Target, a DUF600 family protein from Alphaproteobacteria: MSEADPHLTIARQLAQAAPAGWQKLWTEGEVGDGYSDLLFAYASPDKDRNYFVPSYEQNETIHAELAKLRDRMQQQGRAKWKHFVFTLQPDGKFNLHVDYDD

Starting nanobody: EVQLVESGGGLVQPGGSLTLSCAASGFTFSSYGMAWYRQAPGKKRELVAGIGAGHWRLYMDSVKGRFTISRDNAKNSVYLQMNSLRAEDTAVYYCATFSRNIKNLGNPAEADLWGQGTLVTVSS

Modelled complex:
Amino acid sequence: MSEADPHLTIARQLAQAAPAGWQKLWTEGEVGDGYSDLLFAYASPDKDRNYFVPSYEQNETIHAELAKLRDRMQQQGRAKWKHFVFTLQPDGKFNLHVDYDD
Amino acid sequence: EVQLVESGGGLVQPGGSLTLSCAASGFTFSSYGMAWYRQAPGKKRELVAGIGAGHWRLYMDSVKGRFTISRDNAKNSVYLQMNSLRAEDTAVYYCATFSRNIKNLGNPAEADLWGQGTLVTVSS
């Protein structure tokens, strides 16, 4: 199968986009019907929050994979989440935290 | 001819709101990413927000939650809704296009096309 797990695809895009020396890496925002609102940040030894900007193609890919995750969770009978934080550690562990807007 | 024309700038009090518009012509608007940048006096031009053809929206941390970028492909236009304005938002705001091969949206030198800019002043 040529399709990868969307979590792994997001993690790879973040790791490729981030500046060297990150100790925690994340994207946060919202995913709705036909859009995503994204912000990208990392922690370094000197500063807990450093902003960075991925390439156009990386934004496109992360958007598409977040939409896939949201659709899959809805198809499994879960409520539509809206807000998310996807976090990546240097050892490759990742977490997707979701919550719902009022 | 390929053009971007910004409008909607002006003087506003802190806490106020403005809507910036950017009208595009001369290219297949729906196929391009669009972004807003700003430049305060004596500062480097910086990315404010971007929007892809796939409708992802990217915000800088300083404006997230206050500014909203949007596009209307039928009108060939991109917008920036600015709420809860602060003195530090004072700048000339520029609209720009991006193609898919842009490697760093944060780098203004990589934008393909620029508008003329519109001045936003936030002052009491």
């Amino acid at each position: 199968m040529s399709e990868a797990d969307p979590h792994l695809t997001i993690a790879r895009q973040l790791a490729q986009a981030a500046p060297a020396g990150w100790q925690k890496l994340w994207t946060e925002g919202e995913v709705g019907d036909g859009y995503s609102d994204l912000l990208f940040a990392y922690a370094s030894p000197d500063k807990d929050r450093n902003y960075f900007v991925p390439s156009y193609e990386q934004n496109e890919t992360i958007h598409a994979e977040l939409a896939k995750l949201r659709d899959r969770m809805q198809q499994q009978g879960r409520a539509k989440w809206k807000h998310f934080v996807f976090t990546l550690q240097p050892d490759g562990k990742f977490n997707l935290h979701v919550d719902y807007d009022d | 001819e390929v053009q971007l024309v910004e409008s909607g700038g002006g003087l506003v009090q802190p806490g106020g709101s403005l809507t910036l518009s950017c009208a595009a012509s001369g290219f297949t608007f729906s196929s391009y990413g669009m972004a807003w940048y700003r430049q305060a006096p004596g500062k480097k031009r910086e990315l404010v927000a971007g929007i892809g053809a796939g409708h992802w929206r990217l915000y800088m941390d300083s404006v997230k939650g206050r500014f909203t970028i949007s596009r209307d492909n039928a009108k060939n236009s991109v917008y920036l809704q600015m709420n809860s304005l602060r003195a530090e938002d004072t700048a000339v705001y520029y609209c720009a296009t991006f193609s898919r091969n842009i490697k760093n949206l944060g780098n203004p030198a990589e934008a393909d096309l620029w508008g003329q800019g519109t001045l936003v002043t936030v002052s009491s």

The site had two main parts: a target strand from Tyr35 to Phe40, which paired with the nanobody's CDR2 backbone, and a helical stretch presenting Tyr56, Glu57, Asn59, Glu60 and His63. All structures and binding effects here were computed, and experiments would be needed to confirm them. Numbering is sequential along each chain, with no antibody scheme. Each mutant was compared with the best design so far, called the template.

The first mutant had histidine in place of Ile102, a CDR3 residue whose backbone hydrogen-bonded to that of target Tyr56. It was expected to bind about as well, so the template stayed. Histidine kept the bond, which plausibly depended little on the side chain.

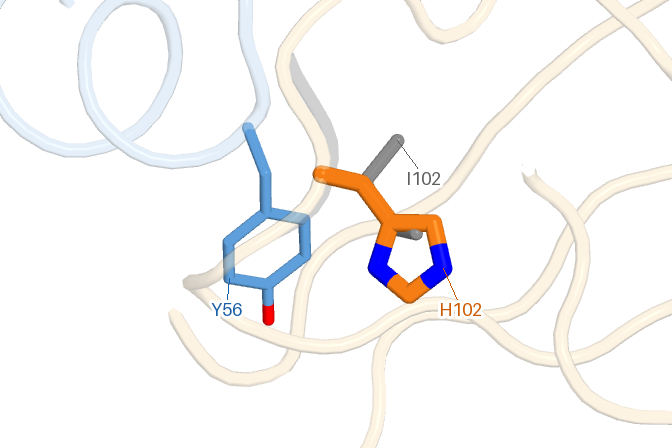
Histidine in place of Ile102 near target Tyr56, with the old side chain gray, the new one orange and the target blue. These views use one predicted model apiece and draw its polar contacts as dashes; the discussion ignores those that don't recur across predictions.

Next came glutamine in place of Leu58 in CDR2 and phenylalanine in place of Arg100 in CDR3. The leucine had rested on target Phe40 and Val53, while the arginine lay against target Tyr56 and formed a salt bridge with Glu57. This was expected to be a far weaker binder. No reliable pose emerged, but losing a hydrophobic contact and a charge pair could both have mattered.

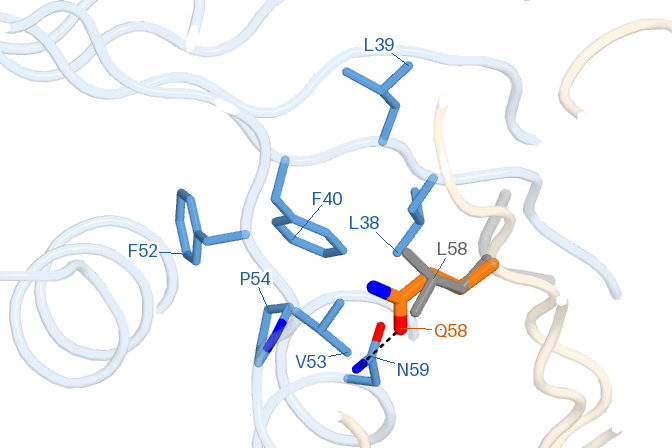
Glutamine in place of Leu58, among target residues including Phe40 and Val53.

Proline in place of Trp56 was paired with isoleucine in place of Leu58. The CDR2 tryptophan had covered target Tyr56, Asn59, Glu60 and His63, hydrogen-bonding to Glu60. The pair was expected to hurt badly. The binding geometry was uncertain, though proline could hardly cover the same surface and may have distorted the backbone.

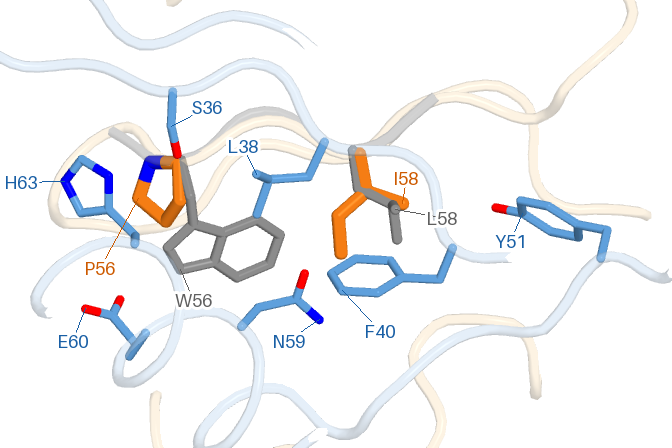
Proline in place of Trp56 and isoleucine in place of Leu58, overlaid on the template's pose near target Phe40, Glu60 and His63.

Tyrosine in place of Gly33 in CDR1 and threonine in place of His55 in CDR2 altered two marginal contacts. The glycine had grazed target Tyr56, and the histidine target Gly34, Tyr35 and Ser36. A weaker binder was expected. Tyrosine may have crowded the interface, but without a trustworthy pose the cause stayed open.

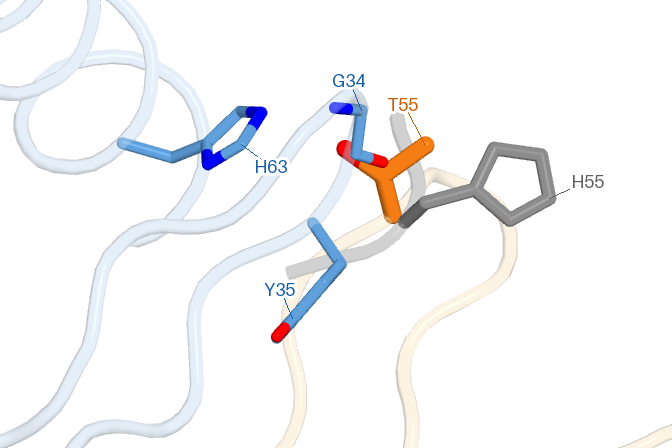
Threonine in place of His55, near target Gly34, Tyr35 and His63.

Another mutant carried tyrosine in place of Arg57 and serine in place of Asn104. The CDR2 arginine had leaned on target Tyr35, formed a salt bridge with Asp37 and made backbone hydrogen bonds with Ser36 and Leu38. The CDR3 asparagine only brushed target Val53. These mutations were expected to hurt greatly. The nanobody could not be placed reliably, and the missing positive charge was a reasonable suspect.

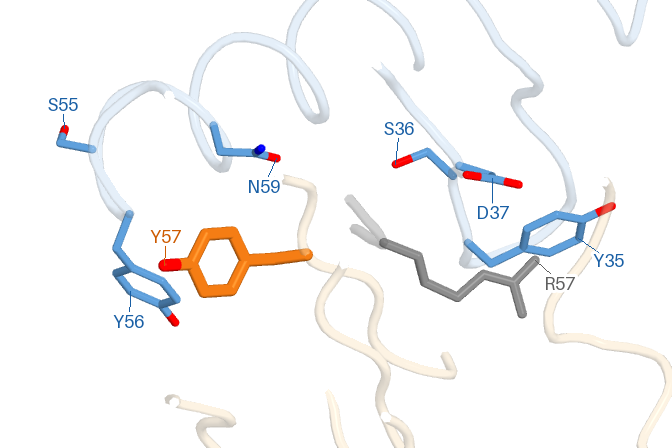
Tyrosine in place of Arg57, near target Tyr35, Ser36 and Asp37.

Serine in place of Gly54 changed a CDR2 position whose backbone had hydrogen-bonded to target Glu60 and His63. This was expected to help, and the mutant became the template. Serine kept the backbone bond to His63 and reached Glu60 with its hydroxyl, probably a good fit for a short hydrogen-bond donor. The nanobody's Phe98 also settled against target Tyr56.

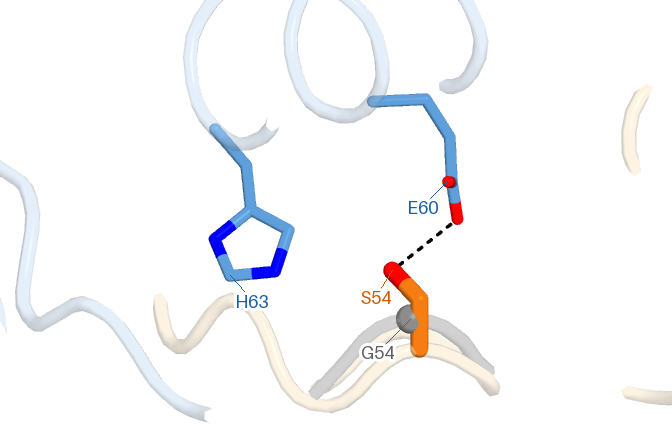
Serine in place of Gly54, with target Glu60 and His63.

Glutamate in place of Gly52, a CDR2 residue that had skimmed target Tyr56, came with tryptophan in place of Arg57, the partner of target Asp37. The result was expected to be a much weaker binder. Its pose was unresolved, but removing a positive charge and adding a negative one likely suited this acidic site poorly.

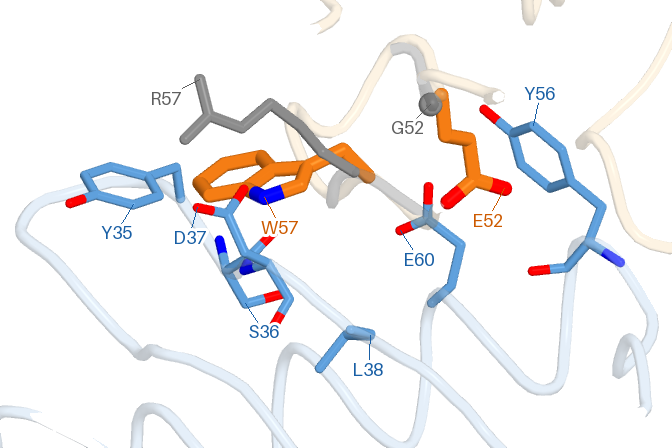
Glutamate in place of Gly52 and tryptophan in place of Arg57, overlaid on the template's pose near target Asp37, Tyr56 and Glu60.

In CDR3, leucine in place of Phe98 and serine in place of Ile102 changed two neighbors of target Tyr56, one touching by side chain and one by backbone. A stronger binder was expected, and both mutations were carried forward. Leucine still met Tyr56, while serine lost the backbone bond and only grazed target Ser55 and Tyr56. Leucine may have fitted better, but the contacts did not explain the gain.

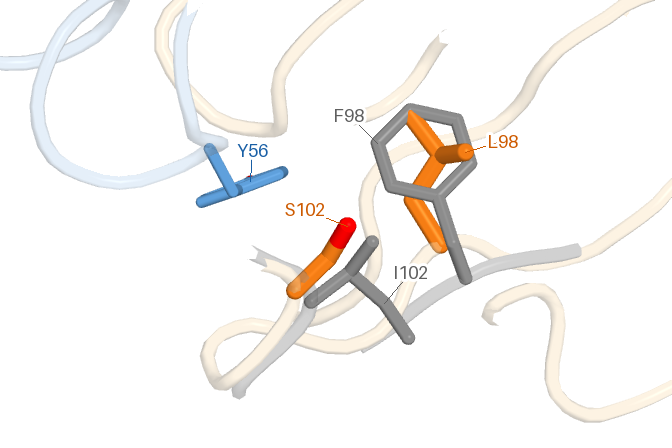
Leucine in place of Phe98 and serine in place of Ile102, around target Tyr56.

Arginine in place of Ser54 then replaced the hydroxyl bonded to target Glu60. It was expected to hurt, so serine stayed. Arginine formed a salt bridge with Glu60 and kept the backbone bond to target His63. Perhaps ordering and desolvating the long side chain cost more than the charge pair returned.

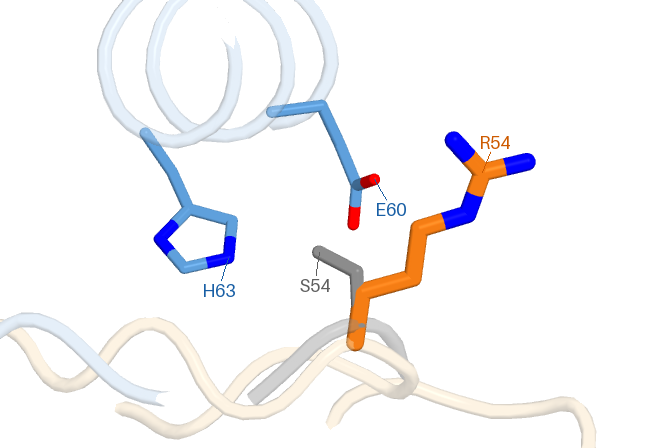
Arginine in place of Ser54, with target Glu60 and His63.

Isoleucine in place of Ala53 was combined with glycine in place of His55. The alanine's backbone had bonded to target Tyr56, and the histidine had sat loosely by the target strand and His63. Together they were expected to help, giving a new template. Isoleucine kept the Tyr56 bond, glycine added a backbone bond with target Ser36, and the nanobody's Lys64 reached target Asp37. Glycine's flexibility may have extended the strand pairing, though neither mutation was tried alone.

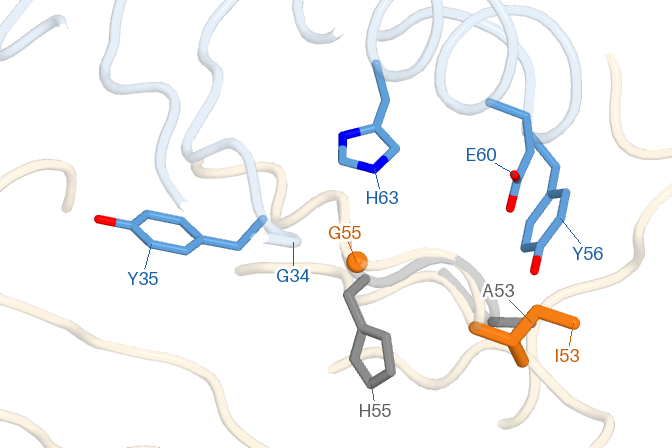
Isoleucine in place of Ala53 and glycine in place of His55, near target Gly34, Tyr35, Tyr56, Glu60 and His63.

Tryptophan in place of Ile53 enlarged that same backbone partner of target Tyr56. This mutant was expected to be a weaker binder. The ring added contact with target Tyr56 and Glu60 and hydrogen-bonded to Glu60, while the nanobody's Lys64 left target Asp37. Its bulk may have shifted the loop enough to outweigh the new contacts.

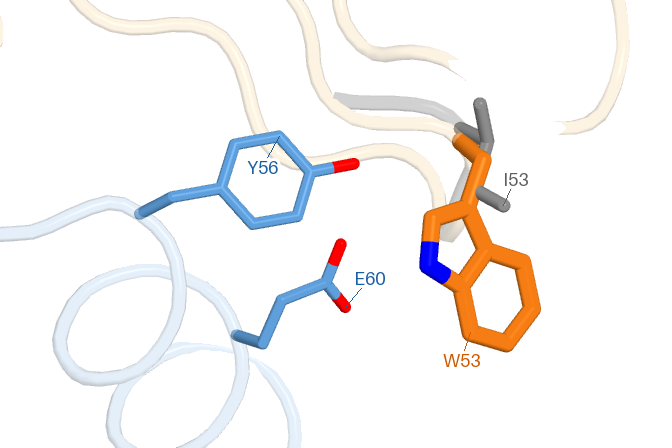
Tryptophan in place of Ile53, with target Tyr56 and Glu60.

Asparagine in place of Ser54 and glutamine in place of Arg57 changed the partners of target Glu60 and Asp37, respectively. They were expected to hurt severely. Asparagine preserved serine's hydrogen bonds. Glutamine kept the strand pairing but lost the contacts with target Tyr35 and Asp37. That loss seemed the likelier cause, even though the nanobody's Lys64 picked up a salt bridge with Asp37.

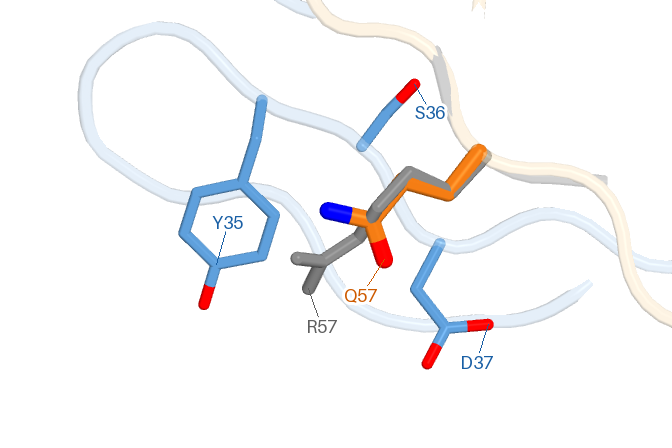
Glutamine in place of Arg57, beside target Tyr35, Ser36 and Asp37.

Valine in place of Ile53 came with isoleucine in place of Ser102. In this template, both old residues made backbone hydrogen bonds to target Tyr56. The mutant was expected to be a stronger binder and became the template. Both bonds persisted, while the nanobody's Lys64 and Leu105 lost contact with target Asp37 and Val53, respectively. The contacts offered no clear reason for the improvement.

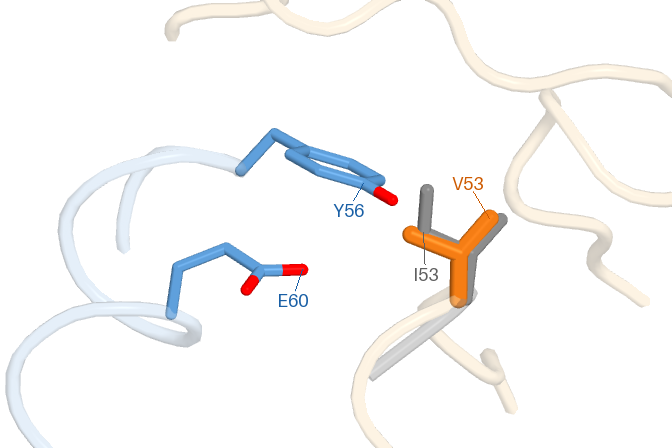
Valine in place of Ile53, with target Tyr56 and Glu60.

Arginine was then put in place of both Gly55, which had paired with target Ser36, and Trp56, which had covered the target helix. A far weaker binder was expected. No dependable pose was found, but the loop had presumably given up both flexibility and a broad aromatic contact.

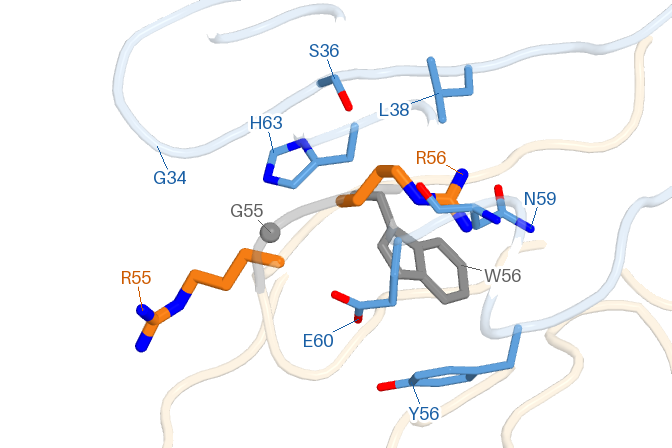
Arginines in place of Gly55 and Trp56, overlaid on the template's pose near target Ser36, Tyr56, Glu60 and His63.

Glutamine in place of Trp56, against the helix, was tried with isoleucine in place of Tyr59, a CDR2 residue that had touched target Asp37 and paired with Leu38. This was expected to hurt considerably. Glutamine reached only target Glu60 and His63, and isoleucine kept just the backbone bond. New salt bridges appeared elsewhere, but the one between nanobody Asp61 and target Arg49 disappeared. Reduced aromatic coverage probably contributed.

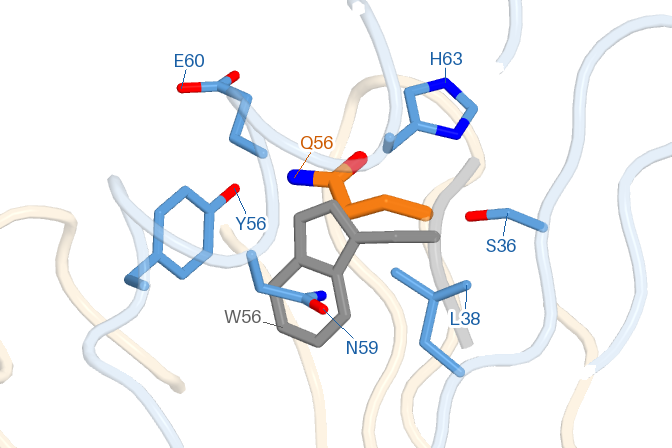
Glutamine in place of Trp56, near target Tyr56, Asn59, Glu60 and His63.

Serine in place of Trp56 and tyrosine in place of Arg100 changed two side chains lying on the target helix. The mutant was expected to be a much weaker binder. Serine hydrogen-bonded to target Asn59 and Glu60 but missed Tyr56. Tyrosine still touched target Tyr56 and Glu57 without the salt bridge, and nanobody Asp61 again lost its bridge to target Arg49. Extra hydrogen bonds apparently could not replace the large ring and the charge pairs.

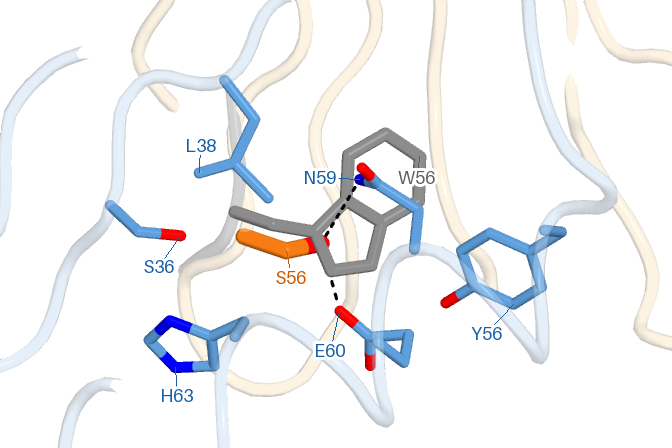
Serine in place of Trp56, near target Tyr56, Asn59, Glu60 and His63.

The best design overall carried Val53, Ser54, Gly55 and Leu98, with Ile102 restored, and was expected to be a far stronger binder than the start: EVQLVESGGGLVQPGGSLTLSCAASGFTFSSYGMAWYRQAPGKKRELVAGIGVSGWRLYMDSVKGRFTISRDNAKNSVYLQMNSLRAEDTAVYYCATLSRNIKNLGNPAEADLWGQGTLVTVSS

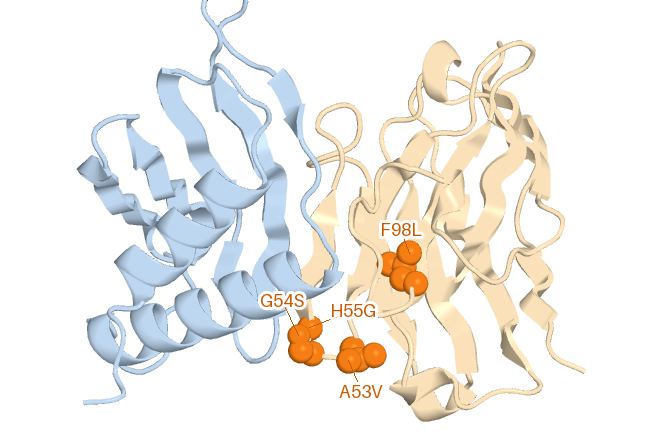
The final complex, with the target pale blue, the nanobody pale orange and side chains that differ from the start as orange spheres.

The predictions favored a binder whose CDR2 backbone paired with target Ser36 and Leu38 through positions 55, 57 and 59. They favored a broad aromatic ring at 56 against the helix, and arginines at 57 and 100 facing target Asp37 and Glu57. Every mutant replacing one of those three fared far worse, although each carried a second mutation. The binder's hydrophobic Leu58 on target Phe40 and acidic Asp61 opposite target Arg49 supported the modelled interface.

Around that core, the preferred residues were modest in size: valine at 53, serine at 54, glycine at 55 and leucine at 98. The predictions argued against removing the tryptophan or either arginine, and against bulky residues at 53 or 54, even when they added contacts.